Q: What is the target?

A: It is a SnoaL-like domain-containing protein from Actinomycetes, and the sequence may cover just one domain. The binder is a 64-residue minibinder. All structures and shifts in binding here come from computation, with no measurement to confirm them.

Q: The target sequence is: MADGTRIRELVARRAEAMRSGDAAALTADYLPEAVAFTLAPPLRHAAPELTDPATLTAWFTNFDGAVDYEVRDVEVVAGGGVAFCHSLHRLSAVPRGGSGAFVLWFRSTLGLREVDGRWRIAHEHASTPFHMDGTMAAAVDLTP

The starting binder is: EVLLERSNEDVTIVLERDGDDYVVIVYTPDGSTEVHRSSDKKKAEKYFGIAIALYMNPGRRVRR

Predicted starting complex, target first:
């Protein structure tokens, strides 16, 4: 199976794990030394937070029912046991307490290494743009 | 007036009415941040939900 296909399958499996609340599957994809630059402070996240399924399990409890998660525009470059992958992600959920559903689109890049025949995440970068209209507000209102 | 609130051990997120404004505030051990203010209640409710997704994330501070 081509490396690009295996990585696309990893991405698809992670979207399904988000929808099913499968924290163990999600956290198992990270290498122990993985680093993430995510959407909220602090600037840097690493183990144990990235690899601890208990924390992600607790995160899922903030929502009524399953979260919805969609990945679009997946592009993969792979070779020599190293890869990067970028995509657009849609998260939608209903917070407990009655505020109604929200939708957030953001962009993500994964840096991956093949270790023991499996592709695993070495780095994750997620972001939204800023509105460049004098407010410099995070652009959490965009859609593709 | 506090309209909605969500908290865990480290983070509290509040949607409140402040006069004509709807305000979303995130409280963490490091302090507080007003992340949204406007007269649009539905927009503020969306920011409340987004704040939950982003700040009640598994990210943890480095411990000493």
């Amino acid at each position: 199976m081509a490396d690009g296909t295996r990585i696309r399958e990893l991405v698809a499996r992670r979207a399904e794990a988000m929808r099913s609340g499968d924290a163990a599957a999600l956290t198992a994809d990270y290498l122990p030394e993985a680093v993430a630059f995510t959407l909220a402070p602090p600037l840097r996240h690493a183990a144990p937070e990235l690899t601890d399924p208990a924390t992600l399990t607790a995160w899922f409890t903030n929502f009524d029912g399953a979260v919805d998660y969609e990945v679009r525009d997946v592009e993969v470059v792979a070779g020599g046991g190293v890869a990067f992958c970028h995509s657009l992600h849609r998260l939608s959920a209903v917070p407990r307490g009655g505020s109604g559903a929200f939708v957030l689109w953001f962009r993500s890049t994964l840096g991956l290494r093949e270790v023991d025949g499996r592709w695993r995440i070495a780095h994750e970068h997620a972001s939204t743009p800023f509105h460049m209209d004098g407010t410099m507000a995070a652009a959490v209102d965009l859609t593709p | 007036e506090v309209l909605l609130e969500r908290s865990n051990e480290d983070v509290t997120i509040v949607l409140e009415r402040d006069g004509d404004d709807y305000v979303v505030i995130v409280y963490t051990p490091d302090g507080s941040t007003e992340v949204h203010r406007s007269s649009d209640k539905k927009k503020a409710e969306k920011y409340f939900g987004i704040a939950i997704a982003l700040y009640m994330n598994p990210g943890r501070r480095v411990r000493r």

Where do they meet?

A: The binder's helix lies against target residues L39, W59, F63, F102 and V140, a largely hydrophobic surface. Its first strand reaches target N62 and the loop from P95 to S99. Each trial is compared with the baseline, the best design so far.

Q: The first trial changes the binder's A to G at position 53 and M to I at position 56. Is predicted binding unchanged?

A: No, it falls sharply. In the baseline, binder A53 rests against target F63 and F102, its backbone hydrogen-bonded to W59, while binder M56 leans on target N62. The variant has no reliable pose. Glycine removes a methyl group and tends to loosen helices, but either change could be responsible.

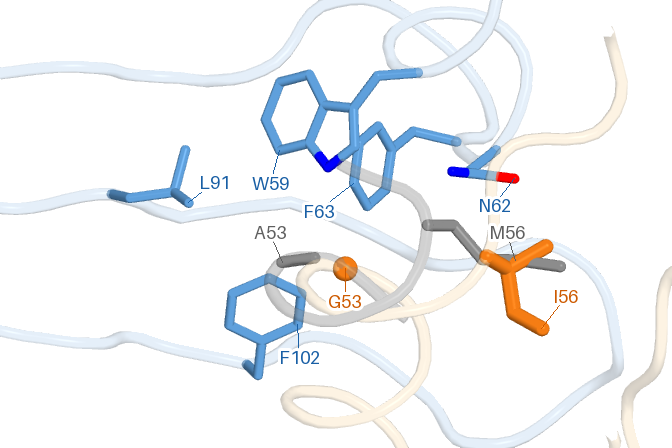
A to G at position 53 and M to I at position 56 near target W59, N62, F63 and F102, with old side chains gray, new ones orange and target residues blue. Here and below, any dashes link polar atoms that lie close in one sampled model; the text follows the consensus of the predictions, so the two can differ.

Q: Is A to Y at position 53 likely to hurt the interaction?

A: Yes, it is predicted to hurt badly. No dependable pose emerges. A tyrosine ring probably cannot fit where alanine's methyl meets target F63 and F102.

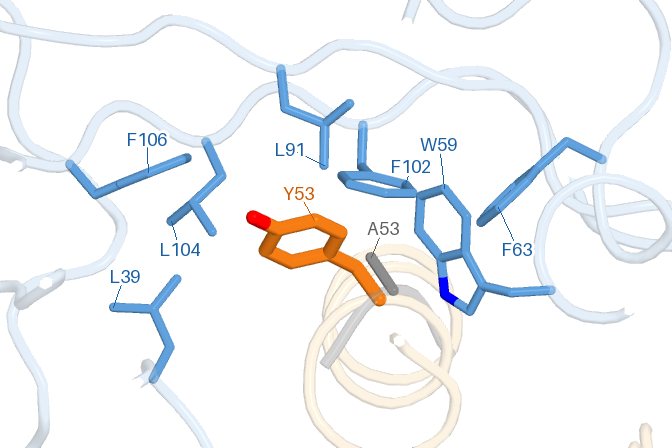
A to Y at position 53, with target W59, F63, L91 and F102.

Q: Does A to V at position 53 make a stronger predicted partner?

A: No, a weaker one. Valine keeps alanine's contacts and adds packing on target W59 and L91. Elsewhere, binder K46 gains a hydrogen bond to the backbone of target V140, and binder Y55 leaves target A40. The added contacts don't explain the loss, though a branched side chain may crowd this spot or suit the helix less.

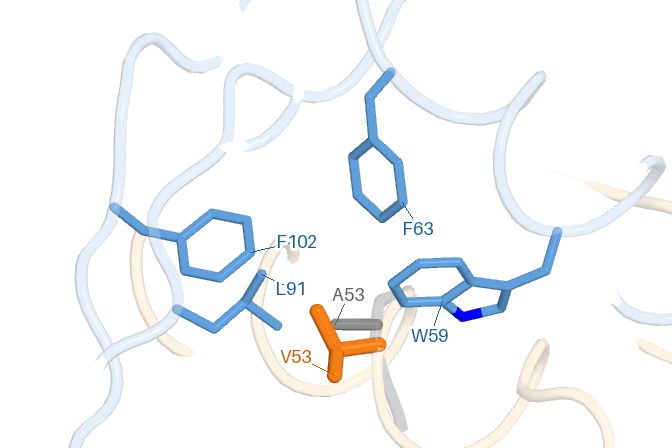
A to V at position 53, with target W59, F63, L91 and F102.

Q: Does I to E at position 50 leave computed binding as it is?

A: No, it drops a long way. Binder I50, in the helix, packs against target F102 and V140, whereas the glutamate variant cannot be placed with confidence. Burying a charge against those nonpolar residues is probably costly.

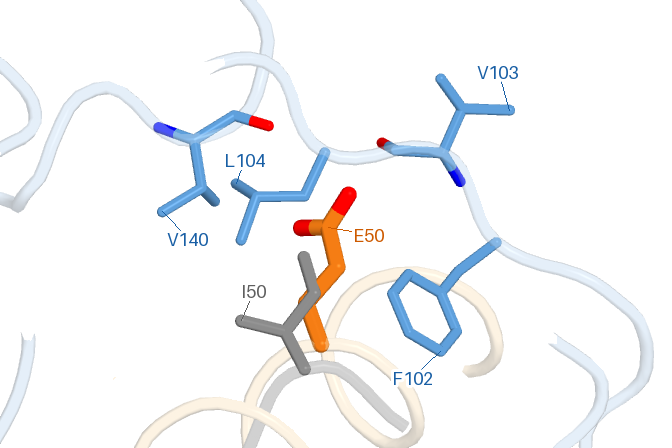
I to E at position 50, with target F102, L104 and V140.

Q: Should L to H at position 4, with I to F at position 50, harm the interaction?

A: Yes, the prediction is worse. In the first strand, binder L4 touches target S99; histidine instead meets G98 and hydrogen-bonds to the G97 backbone. Binder F50 keeps target F102 and V140 and adds L104. These contacts show no obvious penalty, and the two effects cannot be separated.

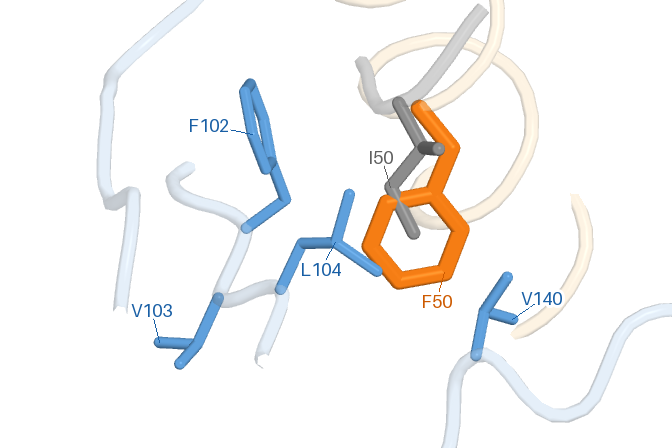
I to F at position 50, with target F102, L104 and V140.

Q: Would R to D at position 6 and I to N at position 50 give a stronger modelled partner?

A: No, a far weaker one, with no trustworthy pose. Binder R6 hydrogen-bonds to target N62 and the T61 backbone, though it lies against the like-charged R96. Aspartate removes that repulsion but has less reach, and asparagine brings a polar group to a hydrophobic patch. Either could contribute.

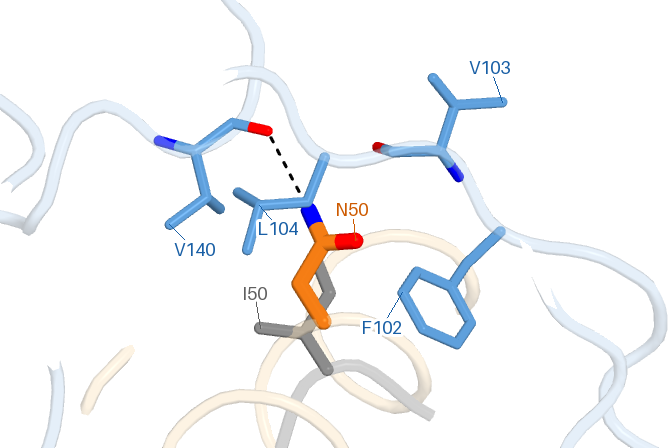
I to N at position 50, with target F102, L104 and V140.

Q: With A to I at position 53 and R to D at position 60, does predicted binding hold steady?

A: No, it declines steeply, and the pose is uncertain. Binder R60 is a loop residue with no consistent target contact. Crowding of target F63 and F102 by isoleucine is the likelier cause, although the charge reversal may also matter.

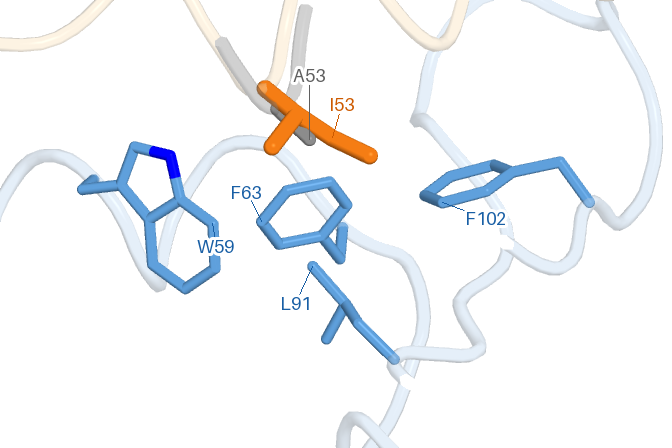
A to I at position 53, with target W59, F63, L91 and F102.

Q: Is G to L at position 49 expected to hurt?

A: Yes, the modelled interaction weakens. Binder G49, in the helix, only grazes target P95 and F102, and leucine yields no reliable pose. Having no side chain may be what lets the helix approach closely.

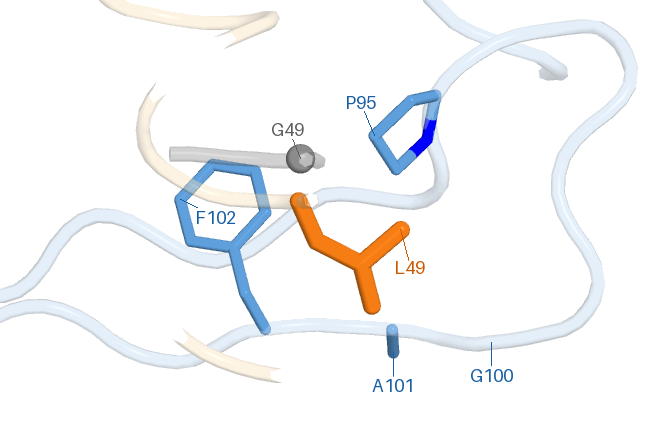
G to L at position 49, with target P95, G100, A101 and F102.

Q: Do L to E at position 4 and I to V at position 52 make a stronger predicted partner?

A: Yes, a stronger one, and both changes enter the baseline. Where leucine only touches target S99, binder E4 hydrogen-bonds to its side chain and backbone and packs on G98. In the helix, binder V52 keeps target N62 and P95 but gives up F63. Binder E5 gains a backbone-to-backbone bond with target G97, binder E45 bonds to target S99, and binder F48 moves from target S99 to P95. Polar groups seem to suit this loop, though neither change is tested alone.

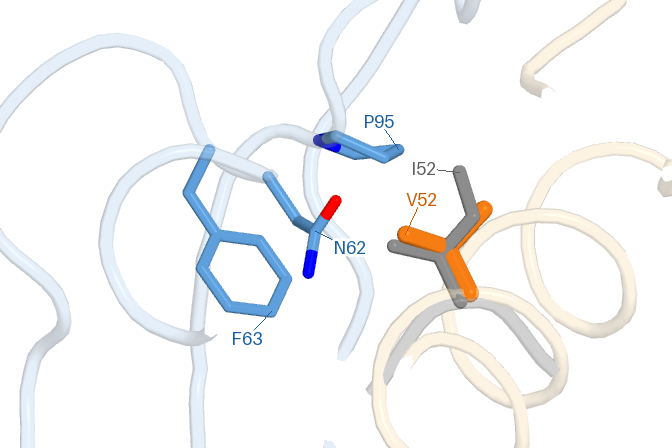
I to V at position 52, with target N62, F63 and P95.

Q: Do F to W at position 48 and M to G at position 56 leave modelled binding unchanged?

A: No, it goes down greatly. The helix residue F48 covers target P95, G97 and G98; tryptophan keeps only P95. Binder G56 hardly reaches target N62, losing methionine's packing and backbone bond. Binder R6 gains bonds to the backbones of target N62 and R96, but the bonds from binder E4 and E5 to the loop disappear. The larger ring may disturb that loop, or glycine may loosen the helix.

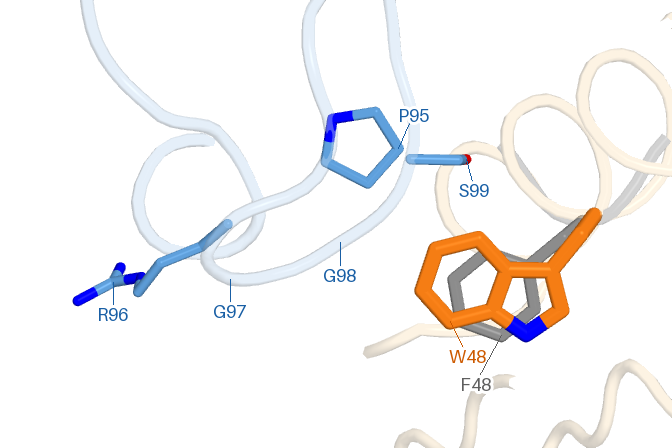
F to W at position 48, with target P95, G97, G98 and S99.

Q: Is K to N at position 46 likely to damage the interaction?

A: No, it is predicted to help, and it joins the baseline. Binder K46, in the helix, merely brushes target A101 and F102. Asparagine packs on F102 and hydrogen-bonds to the V103 backbone, while binder Y55 loses target P41. A short amide seems well placed to pair with this strand's backbone.

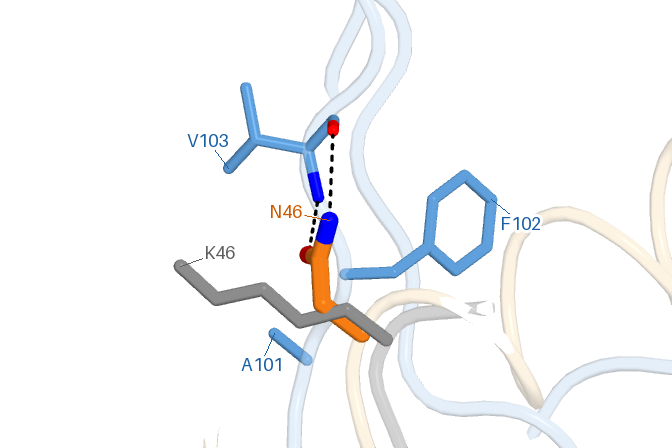
K to N at position 46, with target A101, F102 and V103.

Q: Are G to S at position 49 and N to R at position 57 expected to make a stronger partner?

A: No, a much weaker one in the prediction. Serine presses on target P95 and F102 and bonds to the G100 backbone. In the binder's loop, R57 touches target W59 as asparagine does. Binder Y55 regains target P41, but N46 loses its hold on target F102 and V103, and binder E5 its bond to target G97. Even serine may push the helix outward, though arginine could share the blame.

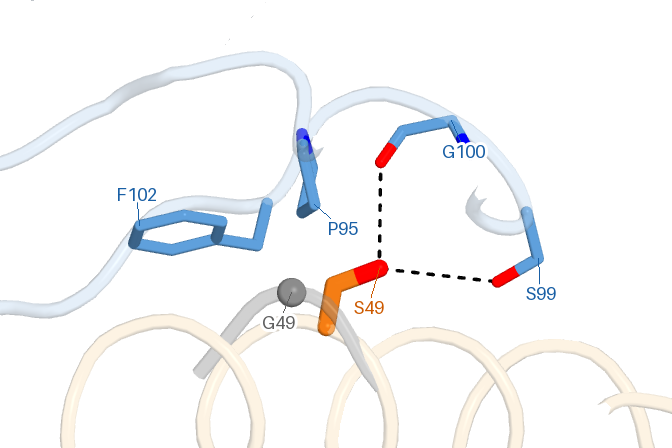
G to S at position 49, with target P95, G100 and F102.

Q: Does A to E at position 53 leave predicted binding where it is?

A: No, it falls heavily. Glutamate retains alanine's contacts and adds packing on target W59 and L91, and binder L54 picks up target A40. But a charge now sits among nonpolar side chains, in a space that apparently fits alanine best.

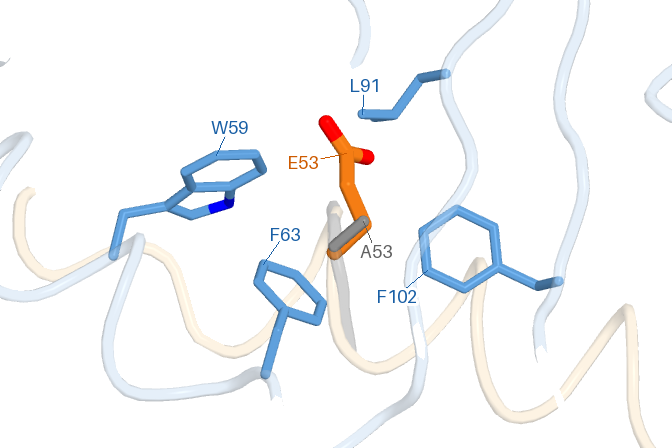
A to E at position 53, with target W59, F63, L91 and F102.

Q: Are R to Y at position 6 and I to F at position 50 likely to hurt?

A: Yes, the computed loss is large. Binder Y6 keeps arginine's bond to target N62 and contact with R96, and also packs on N62. Binder I50 touches target F102, L104 and V140 in this baseline; phenylalanine loses F102. Binder L54 gains target A40, but E5 loses target G97 and V52 loses target N62. Both F50 variants fare worse, suggesting a poor fit without isolating it.

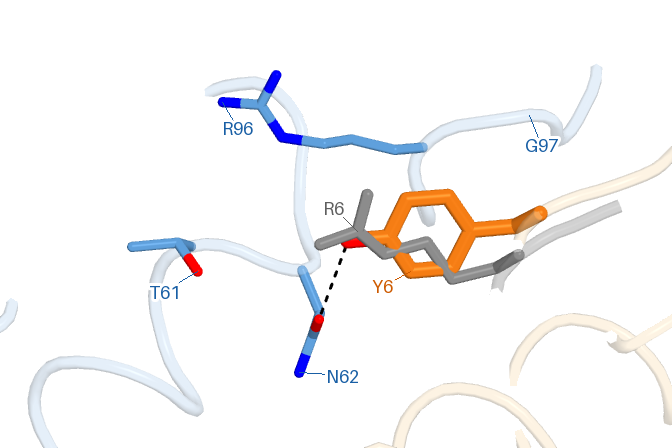
R to Y at position 6, with target T61, N62 and R96.

Q: Does G to I at position 49 give a stronger modelled partner?

A: No, a far weaker one. Glycine's light touch on target P95 and F102 gives way to an unresolved pose. As with leucine and serine, there seems to be little room for a side chain.

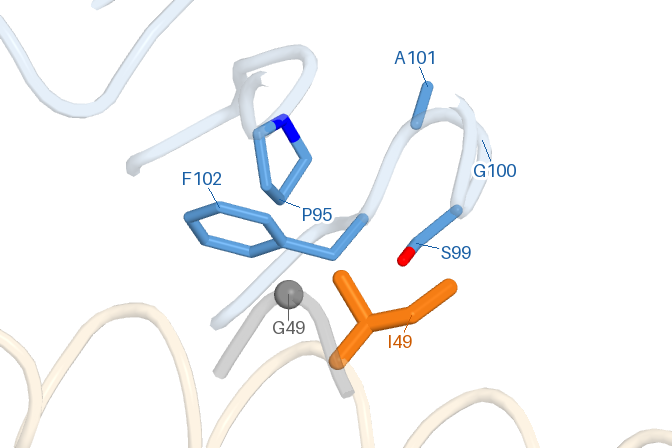
G to I at position 49, with target P95, G100, A101 and F102.

Q: Is predicted binding the same with R to F at position 6 and M to A at position 56?

A: No, it goes up, and this pair becomes the baseline. Binder F6 trades arginine's hydrogen bond to target N62 for packing on it, and stays against R96. Binder A56 scarcely touches N62 and loses the backbone bond. The pose shifts, with binder S7 bonding through its backbone to target R96 and binder V52 leaving target N62. Removing like-charge repulsion may help, but the tyrosine variant removes it too and fares badly alongside F50. The credit stays with the pair.

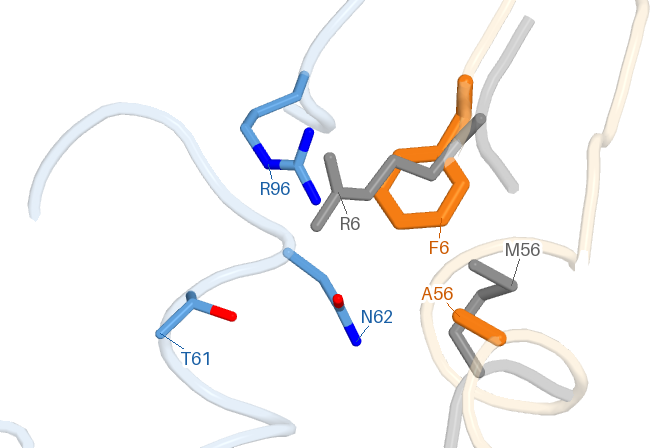
R to F at position 6 and M to A at position 56, with target T61, N62 and R96.

Q: Should N to D at position 57 and G to L at position 59 hurt the interaction?

A: No, it is predicted to stay about the same, so the baseline stands. Binder N57 hydrogen-bonds to target N62; aspartate instead lies on W59. Binder G59 has no lasting contact, whereas leucine reaches target H45, E49 and T55. Binder A56 gains a backbone bond to target N62, and binder P58 meets target A58. The gains and losses around this loop may cancel.

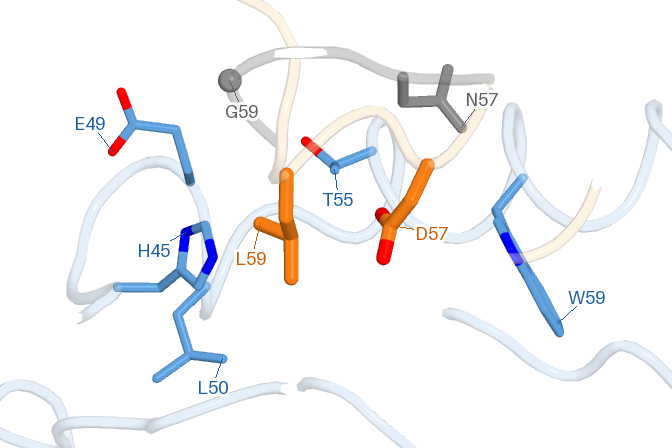
N to D at position 57 and G to L at position 59, with target H45, E49, T55 and W59 and the old binder laid onto the new pose.

Q: Which design is best overall?

A: The one carrying E4, F6, N46, V52 and A56. It is predicted to bind far better than the start, with a confidently modelled interface.

Its sequence is: EVLEEFSNEDVTIVLERDGDDYVVIVYTPDGSTEVHRSSDKKKAENYFGIAVALYANPGRRVRR

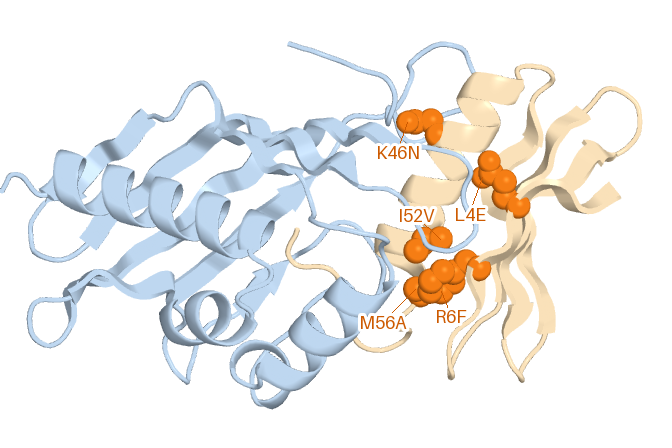
The final complex, with the target pale blue, the binder pale orange and side chains that differ from the start as orange spheres.

Q: What does this target want from a binder?

A: The predictions favor a closely seated helix, with G49 facing target P95 and F102, A53 against target F63 and F102, and the aliphatic I50 on target F102, L104 and V140. Around these, binder Y47, F48, V52 and L54 supply nonpolar packing, and the short, polar N46 bonds to the target's V103 backbone.

At the target's loop, they favor a hydrogen-bond acceptor, binder E4, beside S99 and an uncharged ring, binder F6, against R96, though each is supported only as part of a pair.

They disfavor any tested side chain at position 49, larger or charged residues at 53, and charge at 50. Evidence against asparagine or phenylalanine at 50, tryptophan at 48 and glycine at 53 or 56 comes only from paired changes. Extra contacts alone are a poor guide to predicted binding here.